Student: The target is a toxin from Gammaproteobacteria: MSNYRLSPLAEEDLFKIISTTIESWGSAQAKVYAQTIDSALLKLAQYPDFGRERSDVYNGARSFPVEKHIVFYQVSDNGIDVARILHQRMDLSKHF

The starting minibinder is: NSLSISERFAIARVAAEKFLSKYGSLKDKKKAVKALKKTYKKRKKYYEKNDGKMSPKKAYAERMSLQATLLIIMVLDELLEEMAQ

A model of the two together, with the target as the first chain:
């Protein structure tokens, strides 16, 4: 069964996204946004080639946009391993 | 950890329902959730200031606990809104 795993850093990224979204938009909107991310990650676990190849970031990296964030992941035996979930305007050199 | 975001919310819902079951009236439930939010904010602020002074194991455990508590609070907000309708 295809699944996703969040790295420790990706878990931290998600927590910050949820916290920031609550502050800006409230709990209901933050939950919807988290569920949107979840749906995208499940889809990528099922179809790992949907993301753009990003070997310029690290070997085997792929990226996929979700709303205002970009998921960076690699393909695993049983789905995907999520490396980071970064805001679309972040400087990648400081996070990789 | 291999839990999806959806699985984490499902666990949070069980915990939120158990939390609310301890209080009878909607007024008491709202008061308890407000108190939990206040405690969460204090715990988060303390953690952010002091995580470097904690053992790595204790710091990780507190971060996971704070993350779980945040999800519980989000579900509590949802449940209270549903009860008010």
């Amino acid at each position: 069964m295809s699944n996703y795993r969040l790295s420790p850093l990706a878990e931290e990224d998600l927590f910050k996204i949820i916290s920031t979204t609550i502050e800006s938009w409230g709990s209901a909107q933050a939950k919807v946004y988290a569920q949107t991310i979840d749906s995208a990650l499940l889809k990528l676990a099922q179809y790992p080639d949907f993301g753009r190849e990003r070997s310029d970031v690290y070997n085997g990296a792929r990226s996929f946009p979700v709303e205002k964030h970009i998921v960076f992941y690699q393909v695993s035996d049983n789905g995907i391993d999520v490396a980071r979930i970064l805001h679309q305007r972040m400087d990648l050199s400081k996070h990789f | 950890n291999s839990l999806s975001i959806s699985e984490r919310f499902a666990i949070a819902r069980v915990a939120a329902e158990k939390f609310l079951s301890k209080y009878g009236s909607l007024k008491d439930k709202k008061k308890a959730v407000k108190a939990l939010k206040k405690t969460y904010k204090k715990r988060k602020k303390y953690y952010e200031k002091n995580d470097g002074k904690m053992s790595p194991k204790k710091a990780y455990a507190e971060r996971m606990s704070l993350q779980a508590t945040l999800l519980i609070i989000m579900v509590l907000d949802e449940l209270l809104e549903e009860m008010a309708q």

Tutor: All structures and binding effects here are predicted, not measured.

Student: The first round is Y40F. Binder Tyr40, in helix 2, only grazes target Phe15. Could you check whether this substitution gives the toxin a stronger partner than the starting design?

Tutor: Yes, a stronger predicted partner. Phe40 rests against target Phe15, and binder Lys44 joins it there. Dropping the hydroxyl probably lets the rings sit together more comfortably. This variant becomes the reference, the best design so far, on which new substitutions are made.

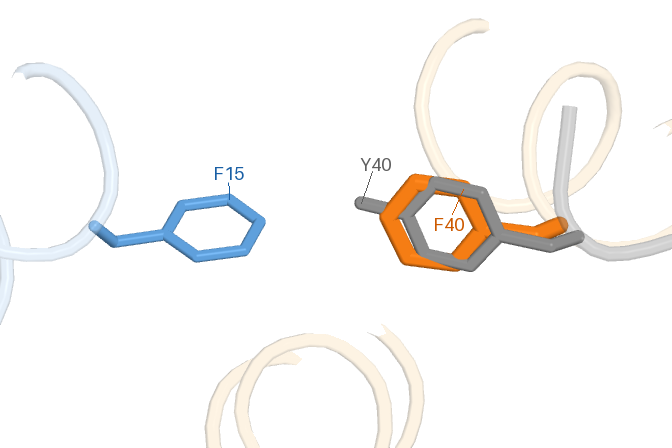
Y40F beside target Phe15, with the old side chain gray, the new one orange and the target blue. The close-ups each come from a single predicted structure, whose polar contacts are dashed; the description keeps to bonds found in a majority of the models.

Student: Binder Ile11, in helix 1, has no lasting target contact. Is I11P an upgrade or a downgrade?

Tutor: A predicted downgrade. Proline makes no steady contact either, while binder Ile5 loses target Ile37 and binder Phe9 loses target Ala34. Lacking a backbone NH, proline probably distorts the helix that positions them.

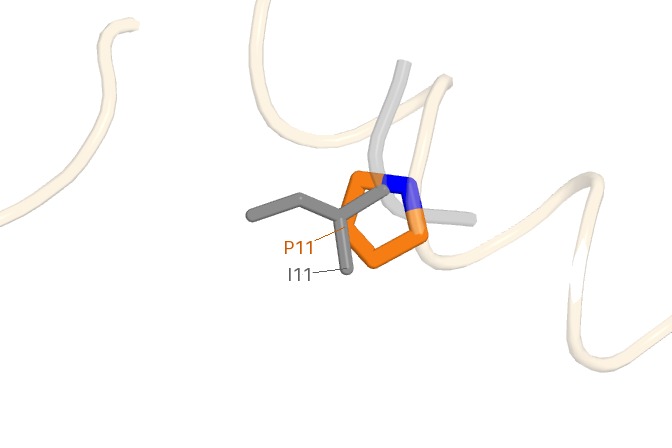
I11P, with no target residue close enough to show.

Student: Binder Ile5, in helix 1, nestles against target Leu14, Ala34, Ile37 and Asp38, with backbone hydrogen bonds to Tyr4 and Asp38. True or false: I5M strengthens binding.

Tutor: False; predicted binding gets much weaker. Met5 keeps the hydrogen bonds and reaches target Phe15, but leaves Ala34 and Ile37. Binder Phe40 and Lys44 also lose that ring. A flexible, unbranched chain seems a poor match for this pocket.

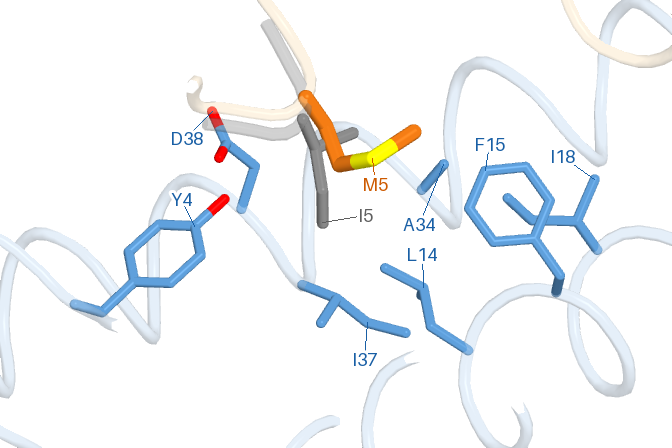
I5M among target Leu14, Phe15, Ala34, Ile37 and Asp38.

Student: Binder Gln67, in helix 3, lies against target Phe15. Does Q67W make a stronger partner than the reference?

Tutor: No, an equivalent one in the predictions, so Gln67 stays. Tryptophan touches target Leu14 and Ile18 as well as Phe15. The cost of accommodating its bulk may cancel the extra burial.

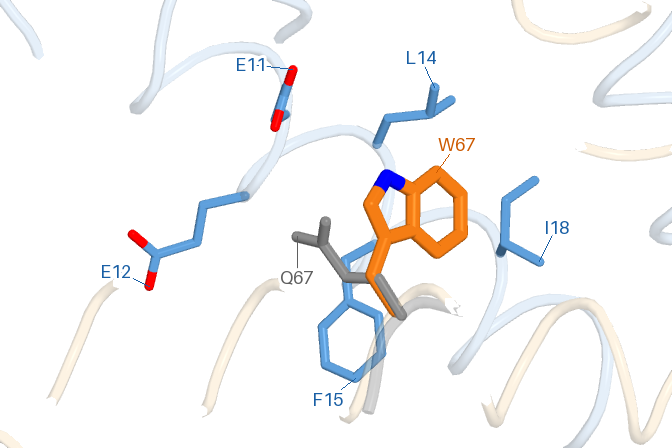
Q67W near target Leu14, Phe15 and Ile18.

Student: Binder Leu70, also in helix 3, covers target Phe15, Ile18 and Ile22. Is L70W an upgrade or a downgrade?

Tutor: A large predicted downgrade. Trp70 keeps those neighbors and adds target Ser19, but binder Phe40 and Gln67 come off target Phe15, and binder Arg63 loses its salt bridge to target Glu12. The big ring probably crowds the surrounding interface.

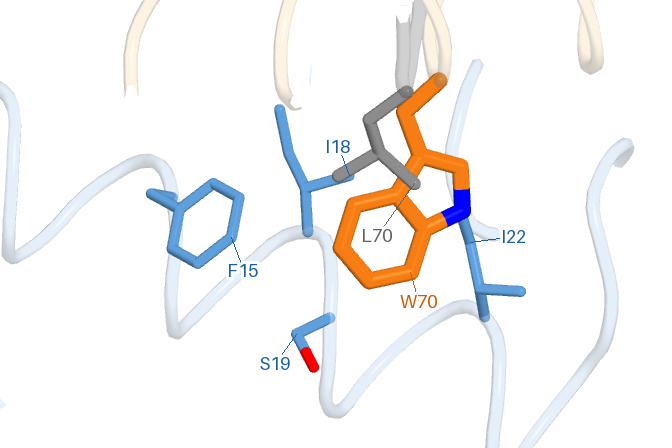
L70W against target Phe15, Ile18, Ser19 and Ile22.

Student: Further along helix 3, binder Glu78 forms a salt bridge with target Lys31. True or false: E78K strengthens binding.

Tutor: False; computed binding falls sharply. Lys78 puts a positive charge beside target Lys31, and the bridge from binder Arg63 to target Glu12 also disappears. Turning attraction into repulsion is the likely main cost.

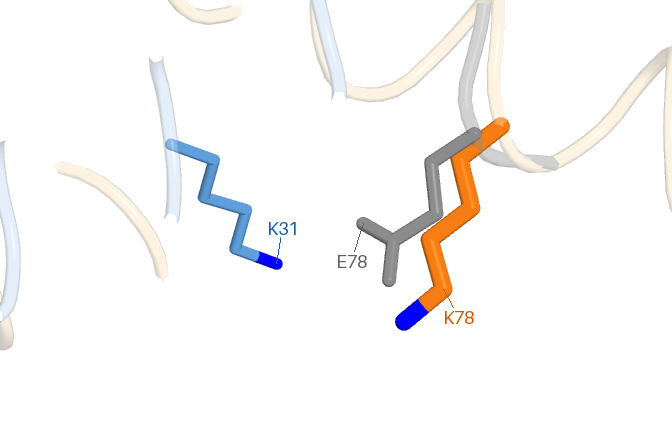
E78K beside target Lys31.

Student: Binder Ser6, in helix 1, hydrogen-bonds to target Asp38. Could you check whether S6E gives the toxin a stronger partner?

Tutor: No, a far weaker one is predicted. Glu6 finds a hydrogen bond to target Gln35, but presses its negative charge against Asp38. The new bond apparently cannot make up for that repulsion and the missing hydroxyl.

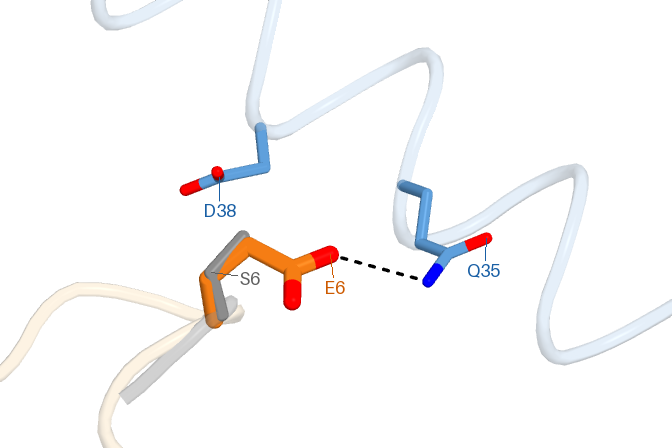
S6E with target Gln35 and Asp38.

Student: Back at binder Ile5, among target Leu14, Ala34, Ile37 and Asp38, is I5L an upgrade or a downgrade?

Tutor: A modelled downgrade. Leucine retains the backbone hydrogen bonds but misses target Ile37, and binder Phe40 slips off target Phe15. Methionine loses these contacts too, which suggests that the pocket suits isoleucine's particular shape, branched next to the backbone.

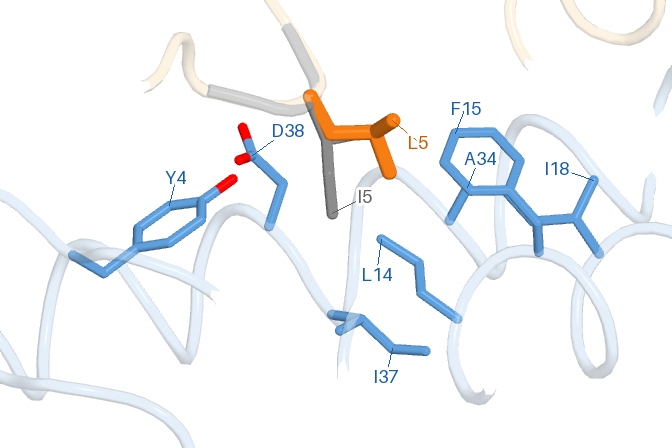
I5L among target Leu14, Ala34, Ile37 and Asp38.

Student: In the reference, binder Lys44 leans on target Phe15 from helix 2. True or false: K44G strengthens binding.

Tutor: False; binding is expected to weaken. Glycine has no stable target contact, and binder Arg63 loses its bridge to target Glu12. Lysine's long carbon chain probably helps cover the target's ring, and glycine may also loosen the helix.

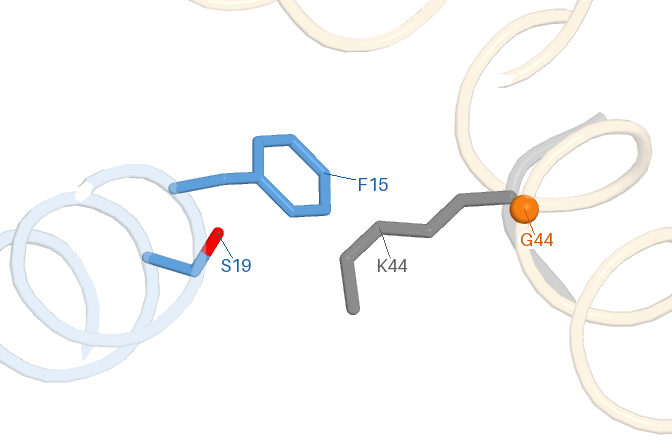
K44G near target Phe15 and Ser19.

Student: Binder Arg8, in helix 1, makes a salt bridge with target Glu11. Does R8K offer a stronger partner?

Tutor: No, a weaker one by prediction. Lys8 preserves the bridge, but binder Ile5 loses its backbone hydrogen bond to target Asp38. Arginine's longer reach and broader charged tip may hold this helix in a better position.

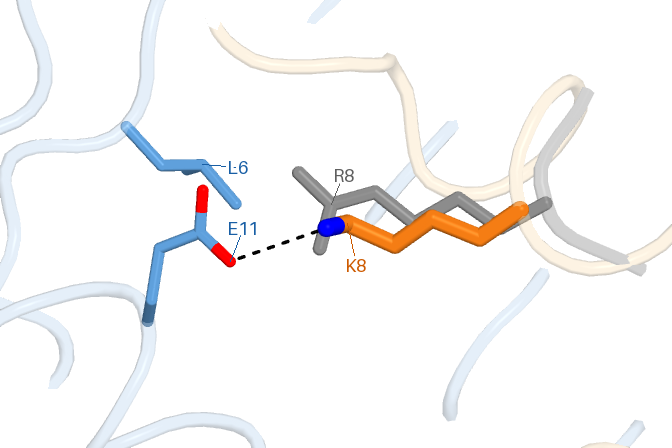
R8K with target Leu6 and Glu11.

Student: Binder Met74, in helix 3, touches target Ile18, Ile22, Ser27, Ala30 and Lys31. Is M74E an upgrade or a downgrade?

Tutor: A severe predicted downgrade. The modelled complex is too uncertain to describe new contacts. A plausible cause is the cost of stripping water from a charged group to fit it into a largely nonpolar site.

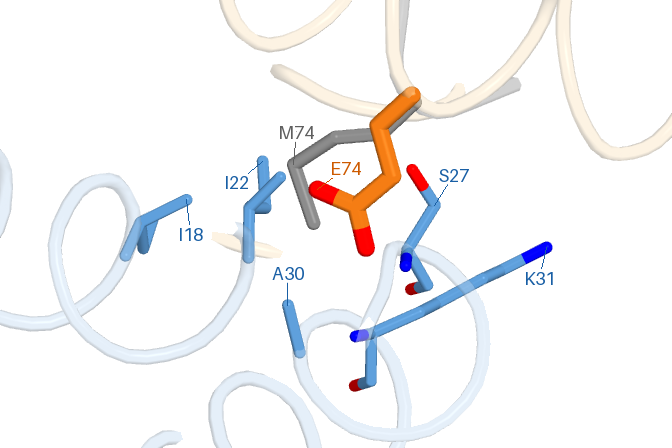
M74E with target Ile18, Ile22, Ser27, Ala30 and Lys31.

Student: Binder Leu70 still sits on target Phe15, Ile18 and Ile22. True or false: L70Y strengthens binding.

Tutor: False; modelled binding is far weaker, even though Tyr70 and binder Lys44 both gain hydrogen bonds to target Ser19. As with tryptophan, binder Phe40 and Gln67 lose target Phe15, and binder Arg63 loses its salt bridge. Both results suggest too little room for a large aromatic ring.

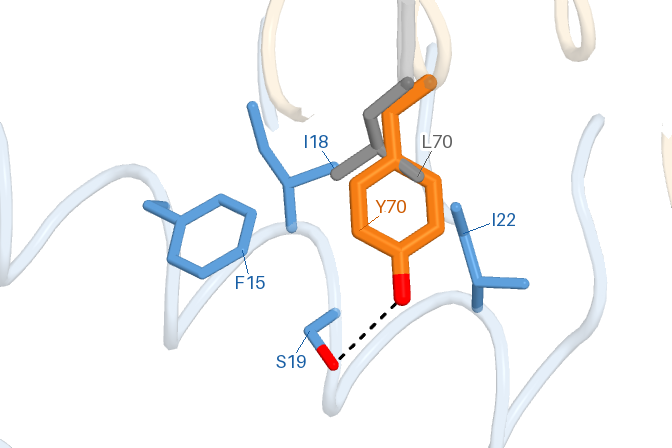
L70Y against target Phe15, Ile18, Ser19 and Ile22.

Student: Binder Ser4, in the loop before helix 1, touches target Tyr4. Could you check whether S4Y makes a stronger partner?

Tutor: No, a comparable one in the predictions, so serine stays. The new ring adds target Asn3 and Leu42, while binder Ile5 loses target Ile37 and binder Arg63 loses its bridge. Gains and losses may balance.

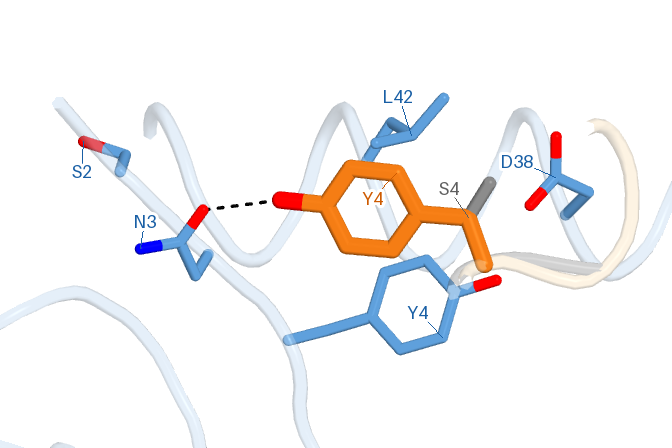
S4Y near target Asn3, Tyr4 and Leu42.

Student: Binder Phe9, in helix 1, lies across target Lys31 and Ala34. Is F9Y an upgrade or a downgrade?

Tutor: A computed downgrade. Tyr9 hydrogen-bonds to target Lys31 but leaves Ala34. Binder Ile5 also loses its backbone bond to target Asp38, and binder Met74 loses target Ile18. Satisfying the hydroxyl may pull the ring out of its seat.

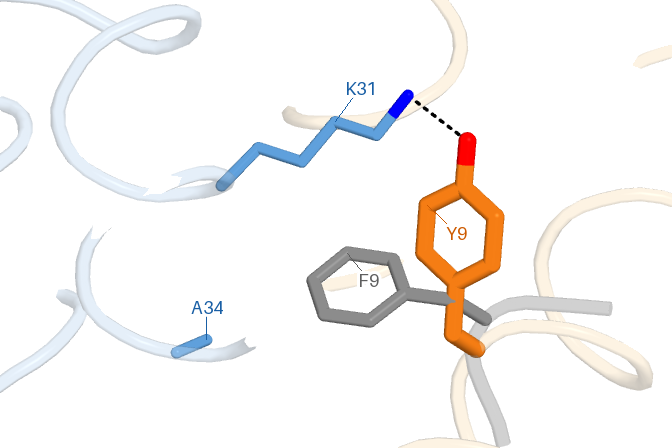
F9Y beside target Lys31 and Ala34.

Student: Binder Met74 spans target Ile18, Ile22, Ser27, Ala30 and Lys31. True or false: M74I strengthens binding.

Tutor: True, predicted binding improves, and M74I joins Y40F in the reference. Ile74 keeps only target Ile22, Ser27 and Lys31, but binder Leu66 now meets target Phe15, and binder Leu70 reaches target Ser19. A shorter, less flexible hydrophobic chain may let helix 3 settle better.

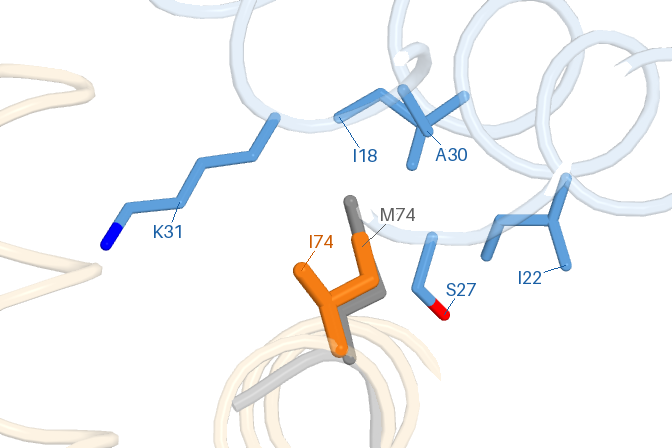
M74I among target Ile18, Ile22, Ser27, Ala30 and Lys31.

Student: Binder Asp51, in helix 2, makes no consistent target contact. Does D51K give a stronger partner than this new reference?

Tutor: No, an equivalent one is predicted, and Asp51 remains. Lys51 forms a salt bridge with target Glu12 but also approaches target Lys16, so attraction and repulsion probably offset each other.

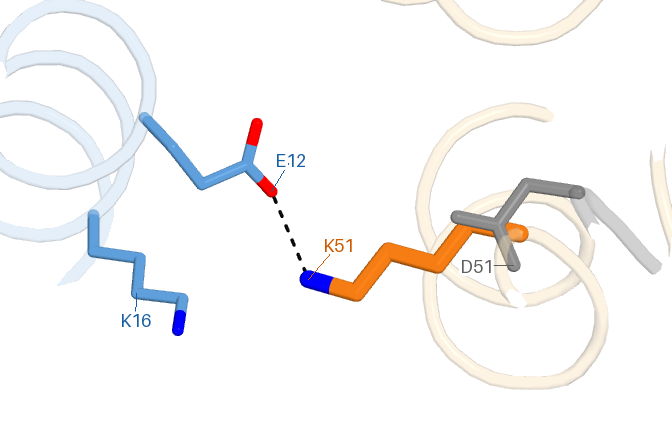
D51K with target Glu12 and Lys16.

Student: Returning to binder Ser4, against target Tyr4, is S4W an upgrade or a downgrade?

Tutor: Neither; a predicted sideways move that is not kept. Tryptophan hydrogen-bonds to target Asn3 and touches Tyr4 and Leu42. Contacts from this loop may be too exposed or mobile to add much.

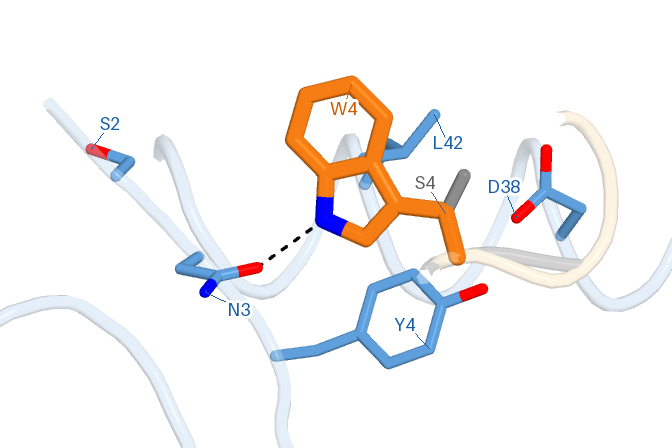
S4W near target Asn3, Tyr4 and Leu42.

Student: Binder Arg63, in helix 3, rests against target Glu12 and forms a salt bridge with it. True or false: R63L strengthens binding.

Tutor: True, computed binding improves, and R63L enters the reference. Leu63 fits against target Glu11, Glu12 and Phe15. Binder Tyr60 now touches target Pro8, while target Glu11 gains packing from binder Met64 and a hydrogen bond from binder Gln67. This broader fit probably outweighs the lost bridge, since charge pairs exposed to water often contribute little.

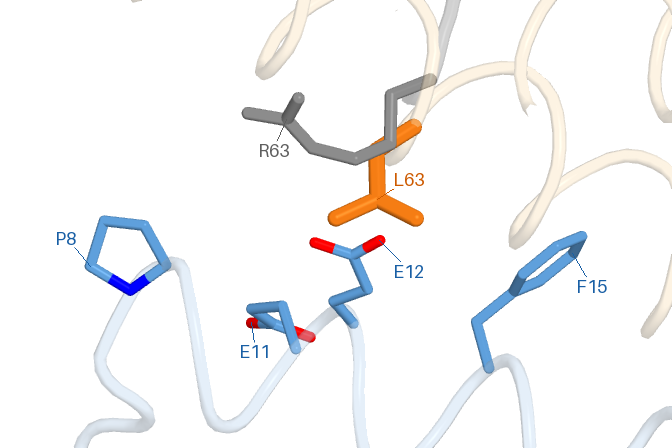
R63L with target Pro8, Glu11, Glu12 and Phe15.

Student: Binder Ser2, in the opening loop, just brushes target Tyr4, Arg5 and Leu6. Could you check whether S2N gives a stronger partner?

Tutor: No, predicted binding is about the same, so serine stays. Asn2 lies against target Arg5, a contact that seems too peripheral to matter.

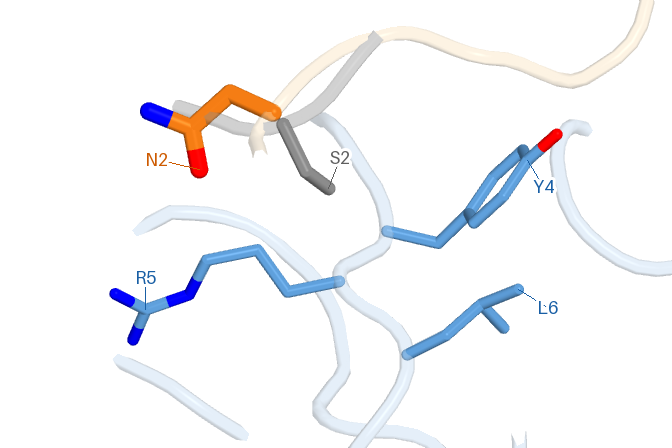
S2N near target Tyr4, Arg5 and Leu6.

Student: Which design is best overall?

Tutor: The one carrying Y40F, M74I and R63L. It is predicted to bind far better than the start, and its interface is modelled with confidence.

Its sequence is: NSLSISERFAIARVAAEKFLSKYGSLKDKKKAVKALKKTFKKRKKYYEKNDGKMSPKKAYAELMSLQATLLIIIVLDELLEEMAQ

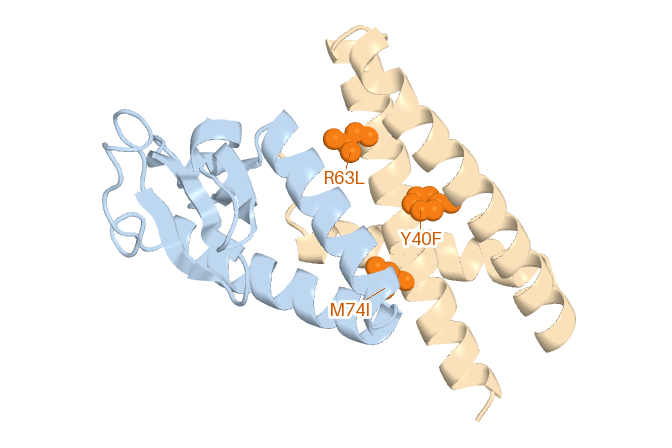
The whole final complex, with the target pale blue, the binder pale orange and the Y40F, R63L and M74I side chains as orange spheres.

Student: What does this target want from a binder?

Tutor: The predictions favor hydrophobic side chains of closely matched shape. Target Phe15 is the hub, surrounded by binder Phe40, Leu63, Leu66, Gln67, Leu70 and the long chain of Lys44. Binder Leu70 and Ile74 extend that cover to target Ile22. From helix 1, isoleucine at 5 suits the pocket of target Leu14, Ala34 and Ile37, and phenylalanine at 9 suits target Lys31 and Ala34.

Around this core, they favor complementary polar groups: serine at 6 for target Asp38, arginine at 8 for target Glu11 and glutamate at 78 for target Lys31. Binder Asp77 also hydrogen-bonds to target Ser27, though no substitution tests its importance.

They disfavor like charges at binder positions 6 and 78, an acid at 74, large aromatics at 70, tyrosine's hydroxyl at 9 or 40, and helix-weakening residues such as proline at 11 or glycine at 44. Even conservative swaps at 5 and 8 cost predicted affinity, while extra contacts at 2, 4, 51 and 67 bring no clear gain. A new contact is best judged together with what it displaces.